The target is a thioesterase domain-containing protein from Rhodobacterales. Its binding site combines an arginine-rich helix, strands bearing aromatic side chains, and several acidic loops.

The target sequence is: MKDTAPTPPDDSWHPVEDGGFIHHVGPIWYRETEGHPQRIGFRAADHHRNLNGVVQGGMLMTLADRGLGRIARRCHGGNPVATVNFSYDFLGAARIGRFVEVRPRIVRETGSLIWMVGEILADGELIGRAHGIWKKLKRKPET

The starting binder is an antibody Fv, numbered sequentially along each chain: VH: QVQLVQSGAEVKKPGSSVKVSCKASGGSIKYSTMHWVRQAPGQGLEWIGRINFYSGSTNYNQKFKGRATITADKSTSTAYMELSSLRSEDTAVYYCARSVERNDIETYYWGQGTLVTVSS VL: QIQLTQSPSSLSASVGDRVTITCSASSSVYDLYWYQQKPGKAPKAWIYYIKNLYSGVPSRFSGSGSGTDYTLTISSLQPEDFATYYCQQHNPYGTTFGGGTKVEIK

Predicted structure:
């Protein structure tokens, strides 16, 4: 069993200041872009384990939902979005100690909806694939 | 509500060093990156480097490697930039700029600037 | 390291004019930012993530672009818009600013 500090692979990753559910299952990190939408990830740690000793599938789905939704929210200028549809294909397990990231891509954006896809990788190995739809929500009133 | 307050203006002689401080108040900097940027009179913005408060990792513009040192003190929410072997062309306003991601928006907060004058 | 080239370096315009400023990157970027700076003041964050206005930025400003080519447009120039505008990017190798575009009164 590897006791690894929850650190990113390098200094291009920065911590996400987040509360609620993400605070309990994190920490998570975002990566500076390099010709692509921002990516997020986490270092697989003991608190992420399922009964088989690998990362819980729900955590992989949580990262993917958050990572795709993050880009959808940016399409809406940082205003709220809601998940309308989310699907995740489990292609491989994530072992404890590996860094898991989601690589999102915008498929289409309309006035009210954003279609997203994403790949989930553990230390560069494809372990999952996700897609979903986010609805743009009403922004707060301004005076 | 995060404010960045920088140390006061400095007059320095060539060959000396300067250390500029930047204190954050009104919020946590745990999830922040602090950038240092300078602007010589009549010139554009020039990035010096950055430090990630969570990891302590630094990254520098190659132009300043060997002369610039960026550090942070988490307990006082203060970042520092030290520039050594000063020359007259280092005369500039030095800014700190805090970047933090909040609500999926990377937000930048700038300090007021610190004028460093290097003259013989 | 990515270089950002702004064009033009300066321009003169009248109130009410449509103004377009370009920013070309030496290689593809995705997150591109714009700053407004007035003389004697720190830069102000203006546009984030290519096209999104920071709070308080007037709707006459817009951003667009992809890959290596980006623009900032002011649809109807106002007296308070006379300033220098900088594009900026972050990537794993550091931060880069464009050289700036000074918008002046004609």
């Amino acid at each position: 069993m590897k006791d690894t500090a929850p650190t990113p692979p390098d200094d291009s990753w920065h911590p996400v200041e987040d509360g609620g559910f993400i605070h309990h299952v994190g920490p998570i990190w975002y990566r500076e872009t390099e010709g692509h939408p921002q990516r997020i990830g986490f270092r697989a740690a003991d608190h992420h384990r399922n009964l088989n000793g690998v990362v819980q599938g729900g955590m992989l789905m949580t990262l993917a939902d958050r990572g795709l939704g993050r880009i959808a929210r940016r399409c809406h200028g940082g205003n709220p979005v809601a998940t309308v549809n989310f699907s995740y294909d489990f292609l491989g397990a994530a072992r404890i100690g590996r860094f898991v990231e989601v690589r999102p891509r915008i498929v289409r954006e309309t006035g009210s909806l954003i279609w997203m896809v994403g790949e989930i990788l553990a230390d560069g190995e494809l372990i999952g694939r996700a897609h979903g739809i986010w609805k743009k929500l009403k922004r707060k009133p301004e005076t | 509500q995060v404010q960045l307050v920088q140390s006061g203006a400095e007059v320095k002689k060539p060959g000396s060093s300067v250390k500029v401080s930047c204190k954050a108040s009104g919020g946590s900097i745990k999830y922040s990156t602090m950038h240092w940027v300078r602007q010589a009179p009549g010139q554009g913005l020039e990035w010096i480097g950055r430090i990630n408060f969570y990891s302590g990792s630094t990254n520098y513009n190659q132009k300043f490697k060997g002369r610039a040192t960026i550090t942070a003190d988490k307990s006082t929410s203060t970042a520092y930039m030290e520039l050594s072997s000063l020359r007259s062309e280092d005369t500039a306003v030095y800014y700190c700029a805090r970047s933090v991601e909040r609500n999926d928006i990377e937000t930048y907060y700038w300090g007021q600037g610190t004028l460093v004058t290097v003259s013989s | 390291q990515i270089q950002l080239t702004q064009s033009p370096s300066s321009l003169s315009a009248s109130v009410g004019d449509r103004v377009t400023i370009t920013c070309s990157a030496s290689s593809s970027v995705y997150d591109l930012y714009w700053y407004q700076q007035k003389p004697g003041k720190a830069p102000k964050a203006w546009i984030y993530y290519i096209k999104n206005l920071y709070s308080g930025v007037p709707s006459r400003f817009s951003g667009s672009g992809s890959g290596t080519d980006y623009t900032l447009t002011i649809s109807s120039l106002q007296p308070e818009d006379f300033a220098t505008y900088y594009c900026q990017q972050h990537n794993p190798y550091g931060t880069t600013f464009g050289g700036g575009t000074k918008v002046e009164i004609k």

All structures and binding outcomes here come from computation, not experiment. Each design is compared with its parent, the best design so far.

Heavy-chain N103 makes a backbone hydrogen bond to target R73, and heavy-chain I105 rests against target G78. Light-chain V29 grazes target G35, and light-chain N91 grazes target E32 and T33. How is predicted binding affected by heavy-chain N103K and I105Y with light-chain V29Q and N91R? Very negatively. The variant cannot be placed reliably on the target, so there are no contacts to explain why.

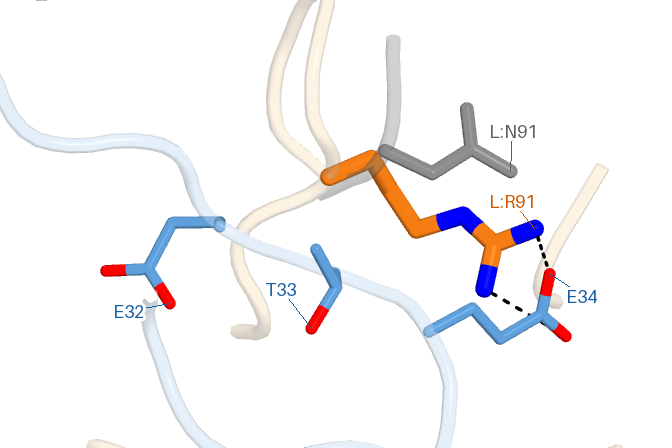
Light-chain N91R near target E32, T33 and E34, with the old side chain gray, the new one orange and target residues blue. In every panel, a dashed line is a polar contact in that particular model; some don't hold up in repeat predictions, and the text doesn't count them.

Heavy-chain Y54 lies against target P15 and W29. Would heavy-chain Y54S, with I105P beside target G78, make a stronger or weaker binder? Much weaker, the prediction says, and its orientation is uncertain. Losing an aromatic ring or constraining a loop with proline could each be responsible.

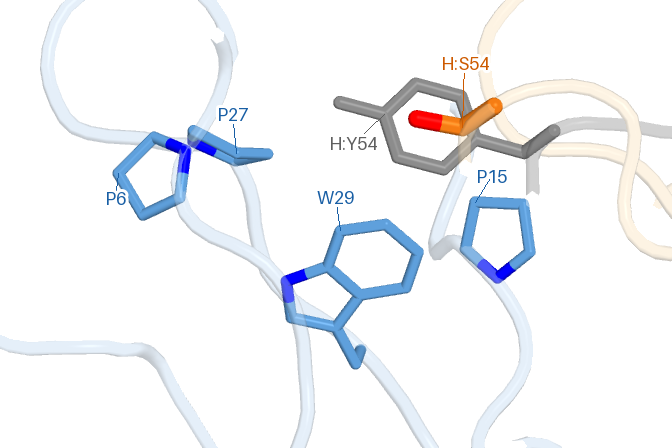
Heavy-chain Y54S near target P15 and W29.

Heavy-chain R50 forms a salt bridge with target E32, heavy-chain D104 pairs with target R66 and R70, and light-chain P92 touches target S12 and E34. Do heavy-chain R50N, Y54I and D104N with light-chain P92T improve or spoil binding? They are predicted to spoil it badly, so the start remains the parent. No dependable structure emerges, though removing charges from both sets of salt bridges is a plausible cost.

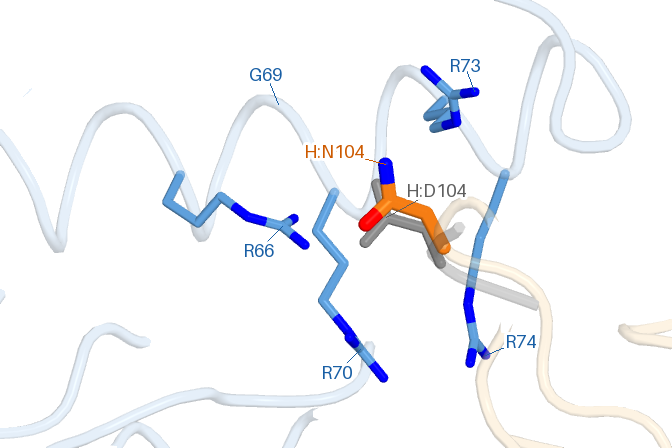
Heavy-chain D104N, overlaid on the parent's pose, near target R66, R70 and R73.

Heavy-chain E101 touches target Y30 and forms a salt bridge with target R70. Is a design with heavy-chain E101N and the peripheral light-chain N91S a better binder than the parent? Yes, it is predicted to be, and both changes carry forward. The asparagine still touches target Y30, hydrogen-bonds to target R70 and adds a backbone-to-backbone bond with target E17, while heavy-chain R50 trades target E32 for H14. A charge at heavy-chain 101 seems dispensable, although neither change can take sole credit.

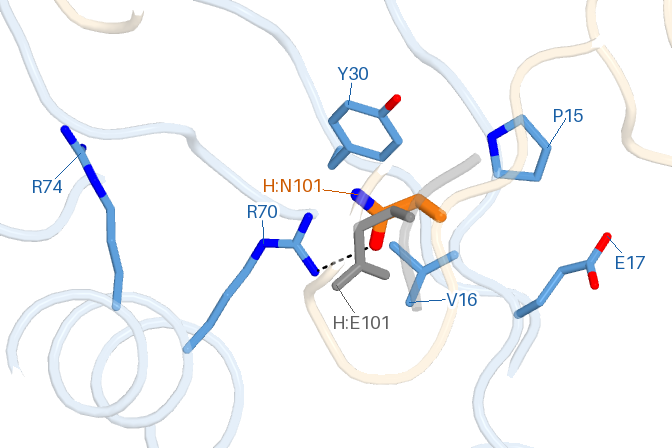
Heavy-chain E101N near target E17, Y30 and R70.

In this parent, heavy-chain Y54 leans on target W29, and light-chain D31 pairs with target R74 while sitting near the like-charged target E32. What do heavy-chain Y54F and light-chain D31E do to binding? They sharply reduce it in the model and are dropped. The phenylalanine adds contact with target T7 and P8, and the glutamate keeps its salt bridge while reaching target Q38. Heavy-chain R50 leaves target H14, but the contacts do not readily explain so large a loss.

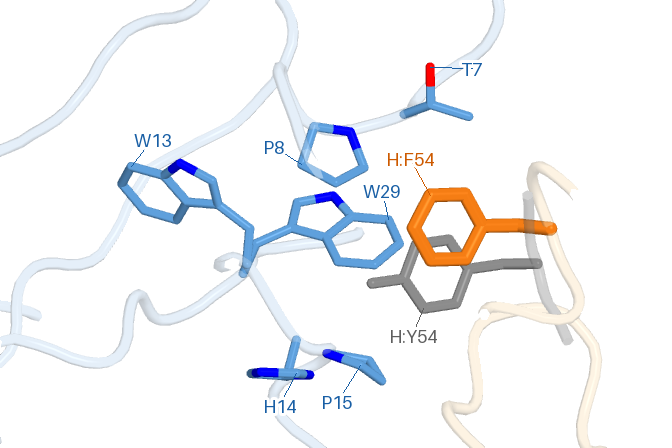
Heavy-chain Y54F near target T7, P8 and W29.

Heavy-chain N52 only brushes target W13 and H14, while heavy-chain N101 meets target E17, Y30 and R70. Light-chain N52 rests on target G77, and light-chain S91 skims target E32 and E34. Would heavy-chain N52R and N101F with light-chain N52S and S91N bind more strongly or more weakly? More strongly, by prediction, making this the new parent.

The arginine hydrogen-bonds to target H14 and the D11 backbone and forms a salt bridge with target E32. The phenylalanine settles against target H14, V16 and Y30, keeping the backbone bond to E17. The serine bonds to the backbone of target G77, and light-chain 91 returns to its starting residue. Matching an acidic patch and covering a partly nonpolar one may both help, but their contributions are not separated.

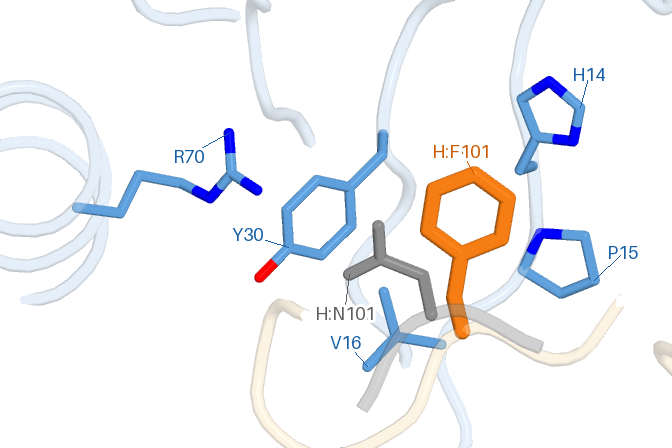
Heavy-chain N101F near target H14, V16 and Y30.

Light-chain Y30 spreads across target T33, G35, H36, P37 and R74. Does light-chain Y30M help or harm binding? It does great harm to predicted binding. Methionine retains only target H36 and P37, and heavy-chain R52 loses its salt bridge with target E32. A slim, flexible side chain probably cannot cover this loop as a broad ring does.

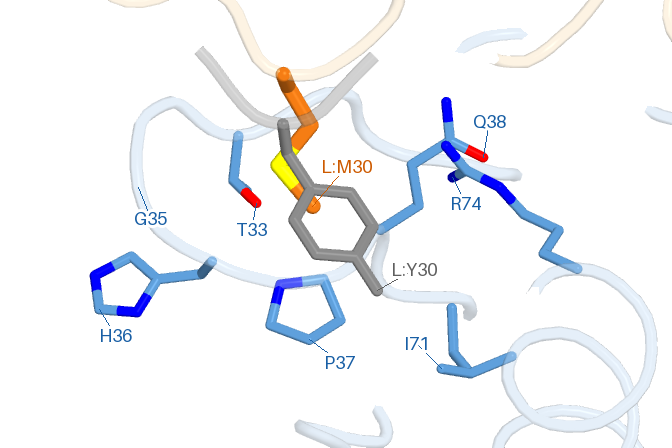
Light-chain Y30M near target T33, G35, H36 and P37.

Heavy-chain R50 now pairs with target D11. Does heavy-chain R50G give a better binder than the parent? No, it is predicted to be poorer. Glycine makes no lasting contact, and the bridge from heavy-chain R52 to target E32 also disappears. The two arginines may work together against this acidic surface.

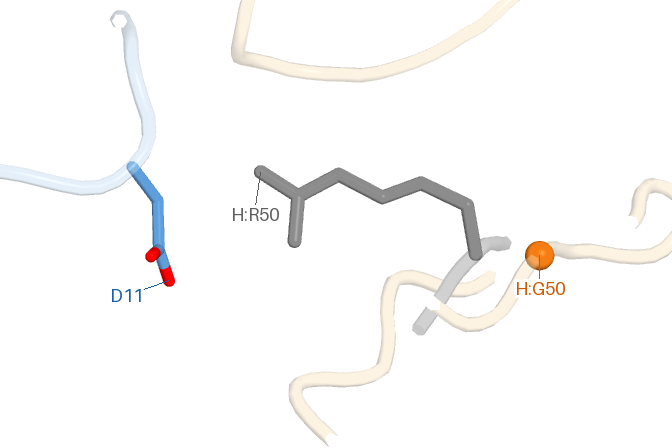
Heavy-chain R50G near target D11.

Light-chain Y49 lies against target Q38 and R74. How does binding respond to light-chain Y49L? It falls steeply in the prediction. Leucine keeps target R74 but loses Q38, and heavy-chain R52 again loses its bridge to target E32. Tyrosine's flat ring and polar tip likely suit these polar neighbors better than a branched hydrocarbon.

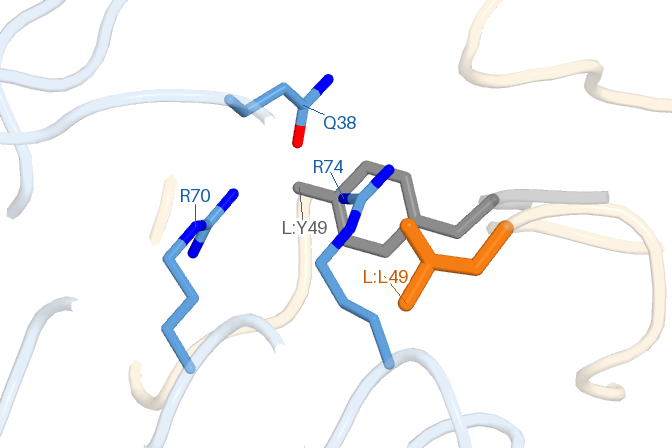
Light-chain Y49L near target Q38, R70 and R74.

Heavy-chain Y31 touches target P15, and heavy-chain D104 bridges to target R66 and R70. Would you expect heavy-chain Y31F with D104H to be stronger or weaker? The computed binding is weaker, so the parent stays. Phenylalanine touches target P15 and E17, while histidine lies against target R66, R70 and R73 without salt bridges. The missing negative charge is the likelier cause, though it is not tested alone.

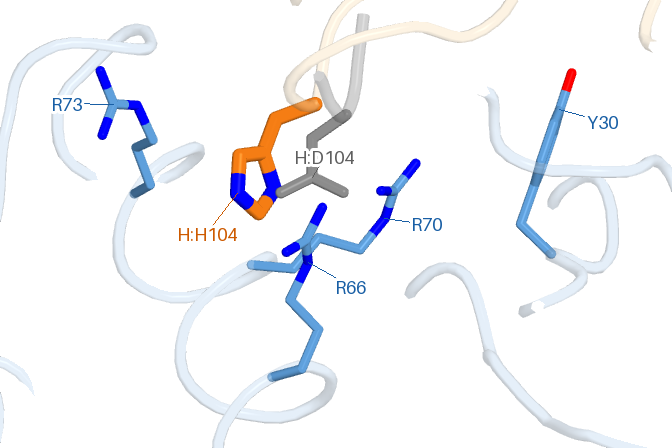
Heavy-chain D104H near target R66, R70 and R73.

Heavy-chain N103 now makes a backbone hydrogen bond to target D18. Does heavy-chain N103G improve or spoil binding? It improves predicted binding, and this design becomes the parent. The glycine's backbone bonds to the backbone of target E17 and to target Y30 and R66, while heavy-chain D104 gains a salt bridge with target R73. Glycine's small size and flexibility probably let the loop seat more closely.

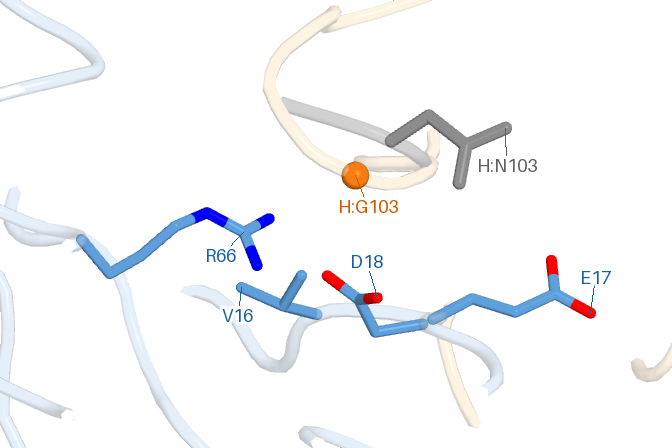
Heavy-chain N103G near target E17, D18 and R66.

Light-chain Y30 covers target T33, G35, H36 and P37 in this parent. Is the light-chain Y30T version a better binder? No, it is modelled as far poorer. Threonine hydrogen-bonds to the backbone of target T33, G35 and H36, but these bonds apparently cannot replace the ring's broad packing.

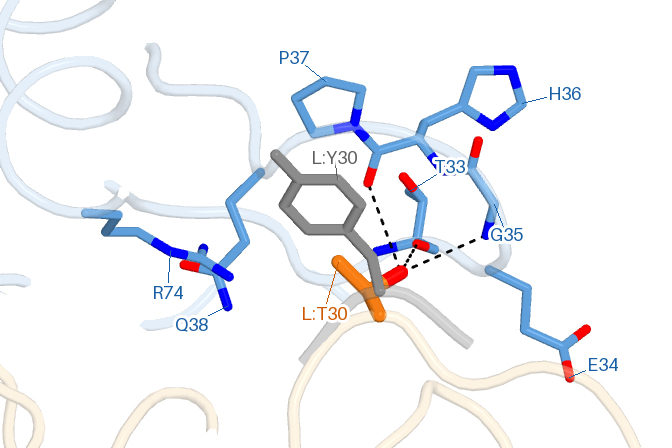
Light-chain Y30T near target T33, G35, H36 and P37.

Light-chain N91 now rests against target E34. How is predicted binding affected by light-chain N91L? Negatively. Leucine keeps that contact, but heavy-chain R52 loses its bridge to target E32, and heavy-chain E106 ends up near the same acid. The cost may be indirect, arising from poorer charge pairing nearby.

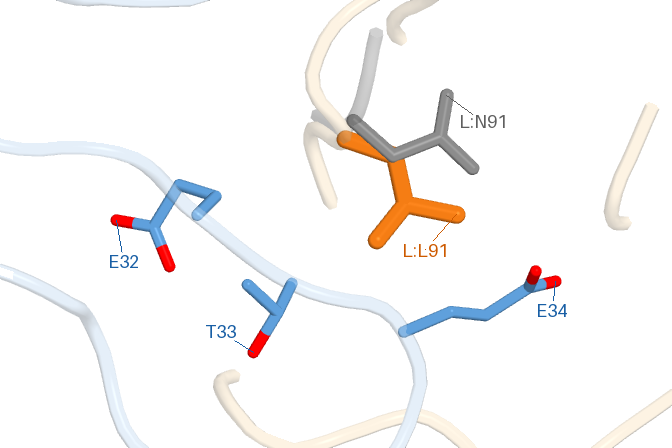
Light-chain N91L near target E32, T33 and E34.

Would light-chain Y30I, replacing the ring that covers target T33 and G35 through P37, make a stronger or weaker binder? Far weaker, according to the prediction. Isoleucine reaches only target T33 and E34, and heavy-chain Y31 loses touch with target V16 and E17. As with methionine, hydrophobicity alone seems insufficient.

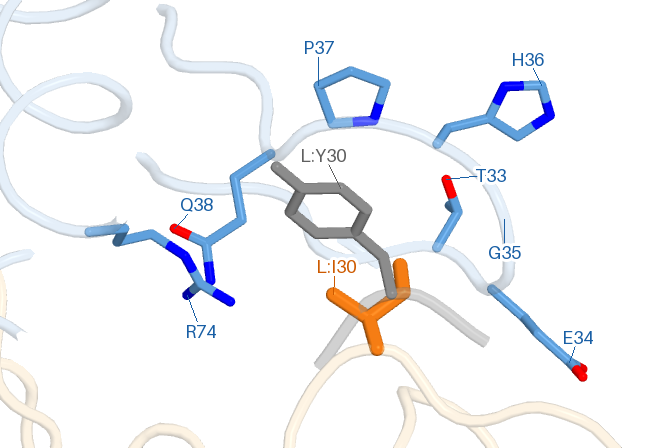
Light-chain Y30I near target T33, E34, H36 and P37.

Heavy-chain S57 hydrogen-bonds to target D11, heavy-chain G103 to target E17, Y30 and R66, and heavy-chain D104 pairs with target R66, R70 and R73. Light-chain V29 grazes target G35. Do heavy-chain S57W, G103K and D104E with light-chain V29L outperform the parent? No, predicted binding is poorer. Tryptophan touches target P8, D10 and D11 without the hydrogen bond, lysine loses glycine's backbone bonds, glutamate misses target R73 and approaches the like-charged target D18, and leucine still only grazes. Disturbing the fit of heavy-chain 103 and 104 is a plausible cause, but no change is isolated.

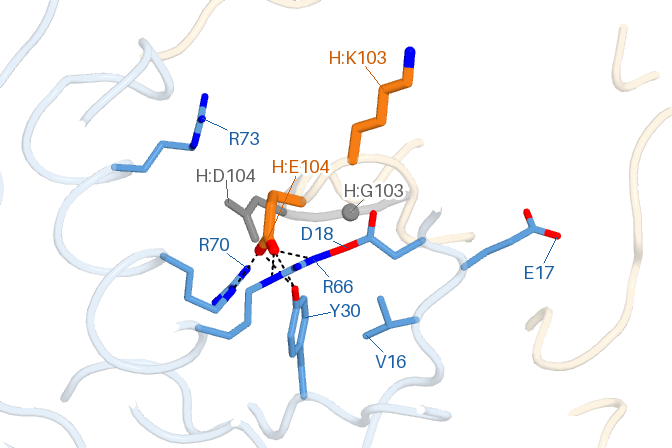
Heavy-chain D104E and G103K near target E17, D18, R66, R70 and R73.

The best design overall is the one that introduces heavy-chain N103G. It differs from the start by heavy-chain N52R, E101F and N103G and light-chain N52S, and is predicted to bind far better.

Its sequence is: VH: QVQLVQSGAEVKKPGSSVKVSCKASGGSIKYSTMHWVRQAPGQGLEWIGRIRFYSGSTNYNQKFKGRATITADKSTSTAYMELSSLRSEDTAVYYCARSVFRGDIETYYWGQGTLVTVSS VL: QIQLTQSPSSLSASVGDRVTITCSASSSVYDLYWYQQKPGKAPKAWIYYIKSLYSGVPSRFSGSGSGTDYTLTISSLQPEDFATYYCQQHNPYGTTFGGGTKVEIK

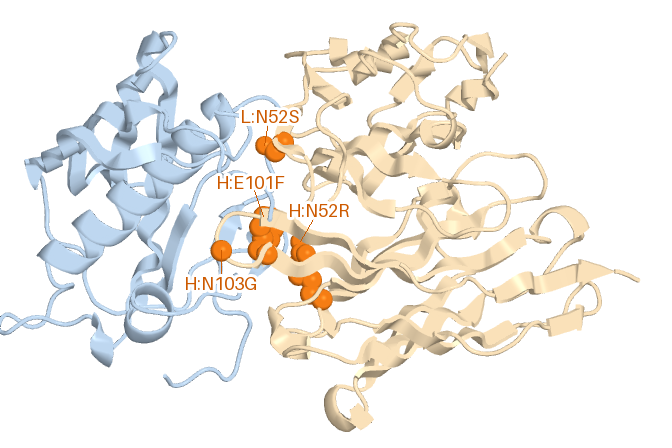
The final complex, with the target pale blue, the binder pale orange and side chains that differ from the start shown as orange spheres.

So what does this target want? The predictions favor a heavy-chain CDR3 loop that fits closely, with F101 against the target's H14, V16 and Y30, and heavy-chain G103 making backbone bonds. Its charges complement the surface: heavy-chain R102 meets target E17, and heavy-chain D104 meets the helix's arginines. Heavy-chain R50 and R52 likewise face target D11 and E32. Of the retained changes, only the glycine is shown to help on its own.

On the light chain, the predictions favor tyrosines at 30 and 49, the first across the target's T33 to P37 loop and the second against target R74. Light-chain D31 also pairs with that arginine, while the small, polar light-chain S52 bonds to the target backbone at G77 and G78.

The predictions argue most clearly against replacing either of those tyrosines with a nonaromatic side chain, stripping heavy-chain R50, or putting leucine at light-chain 91. They also favor keeping heavy-chain Y54 and D104 and avoiding lysine at heavy-chain 103, though that evidence comes only from designs with several changes at once.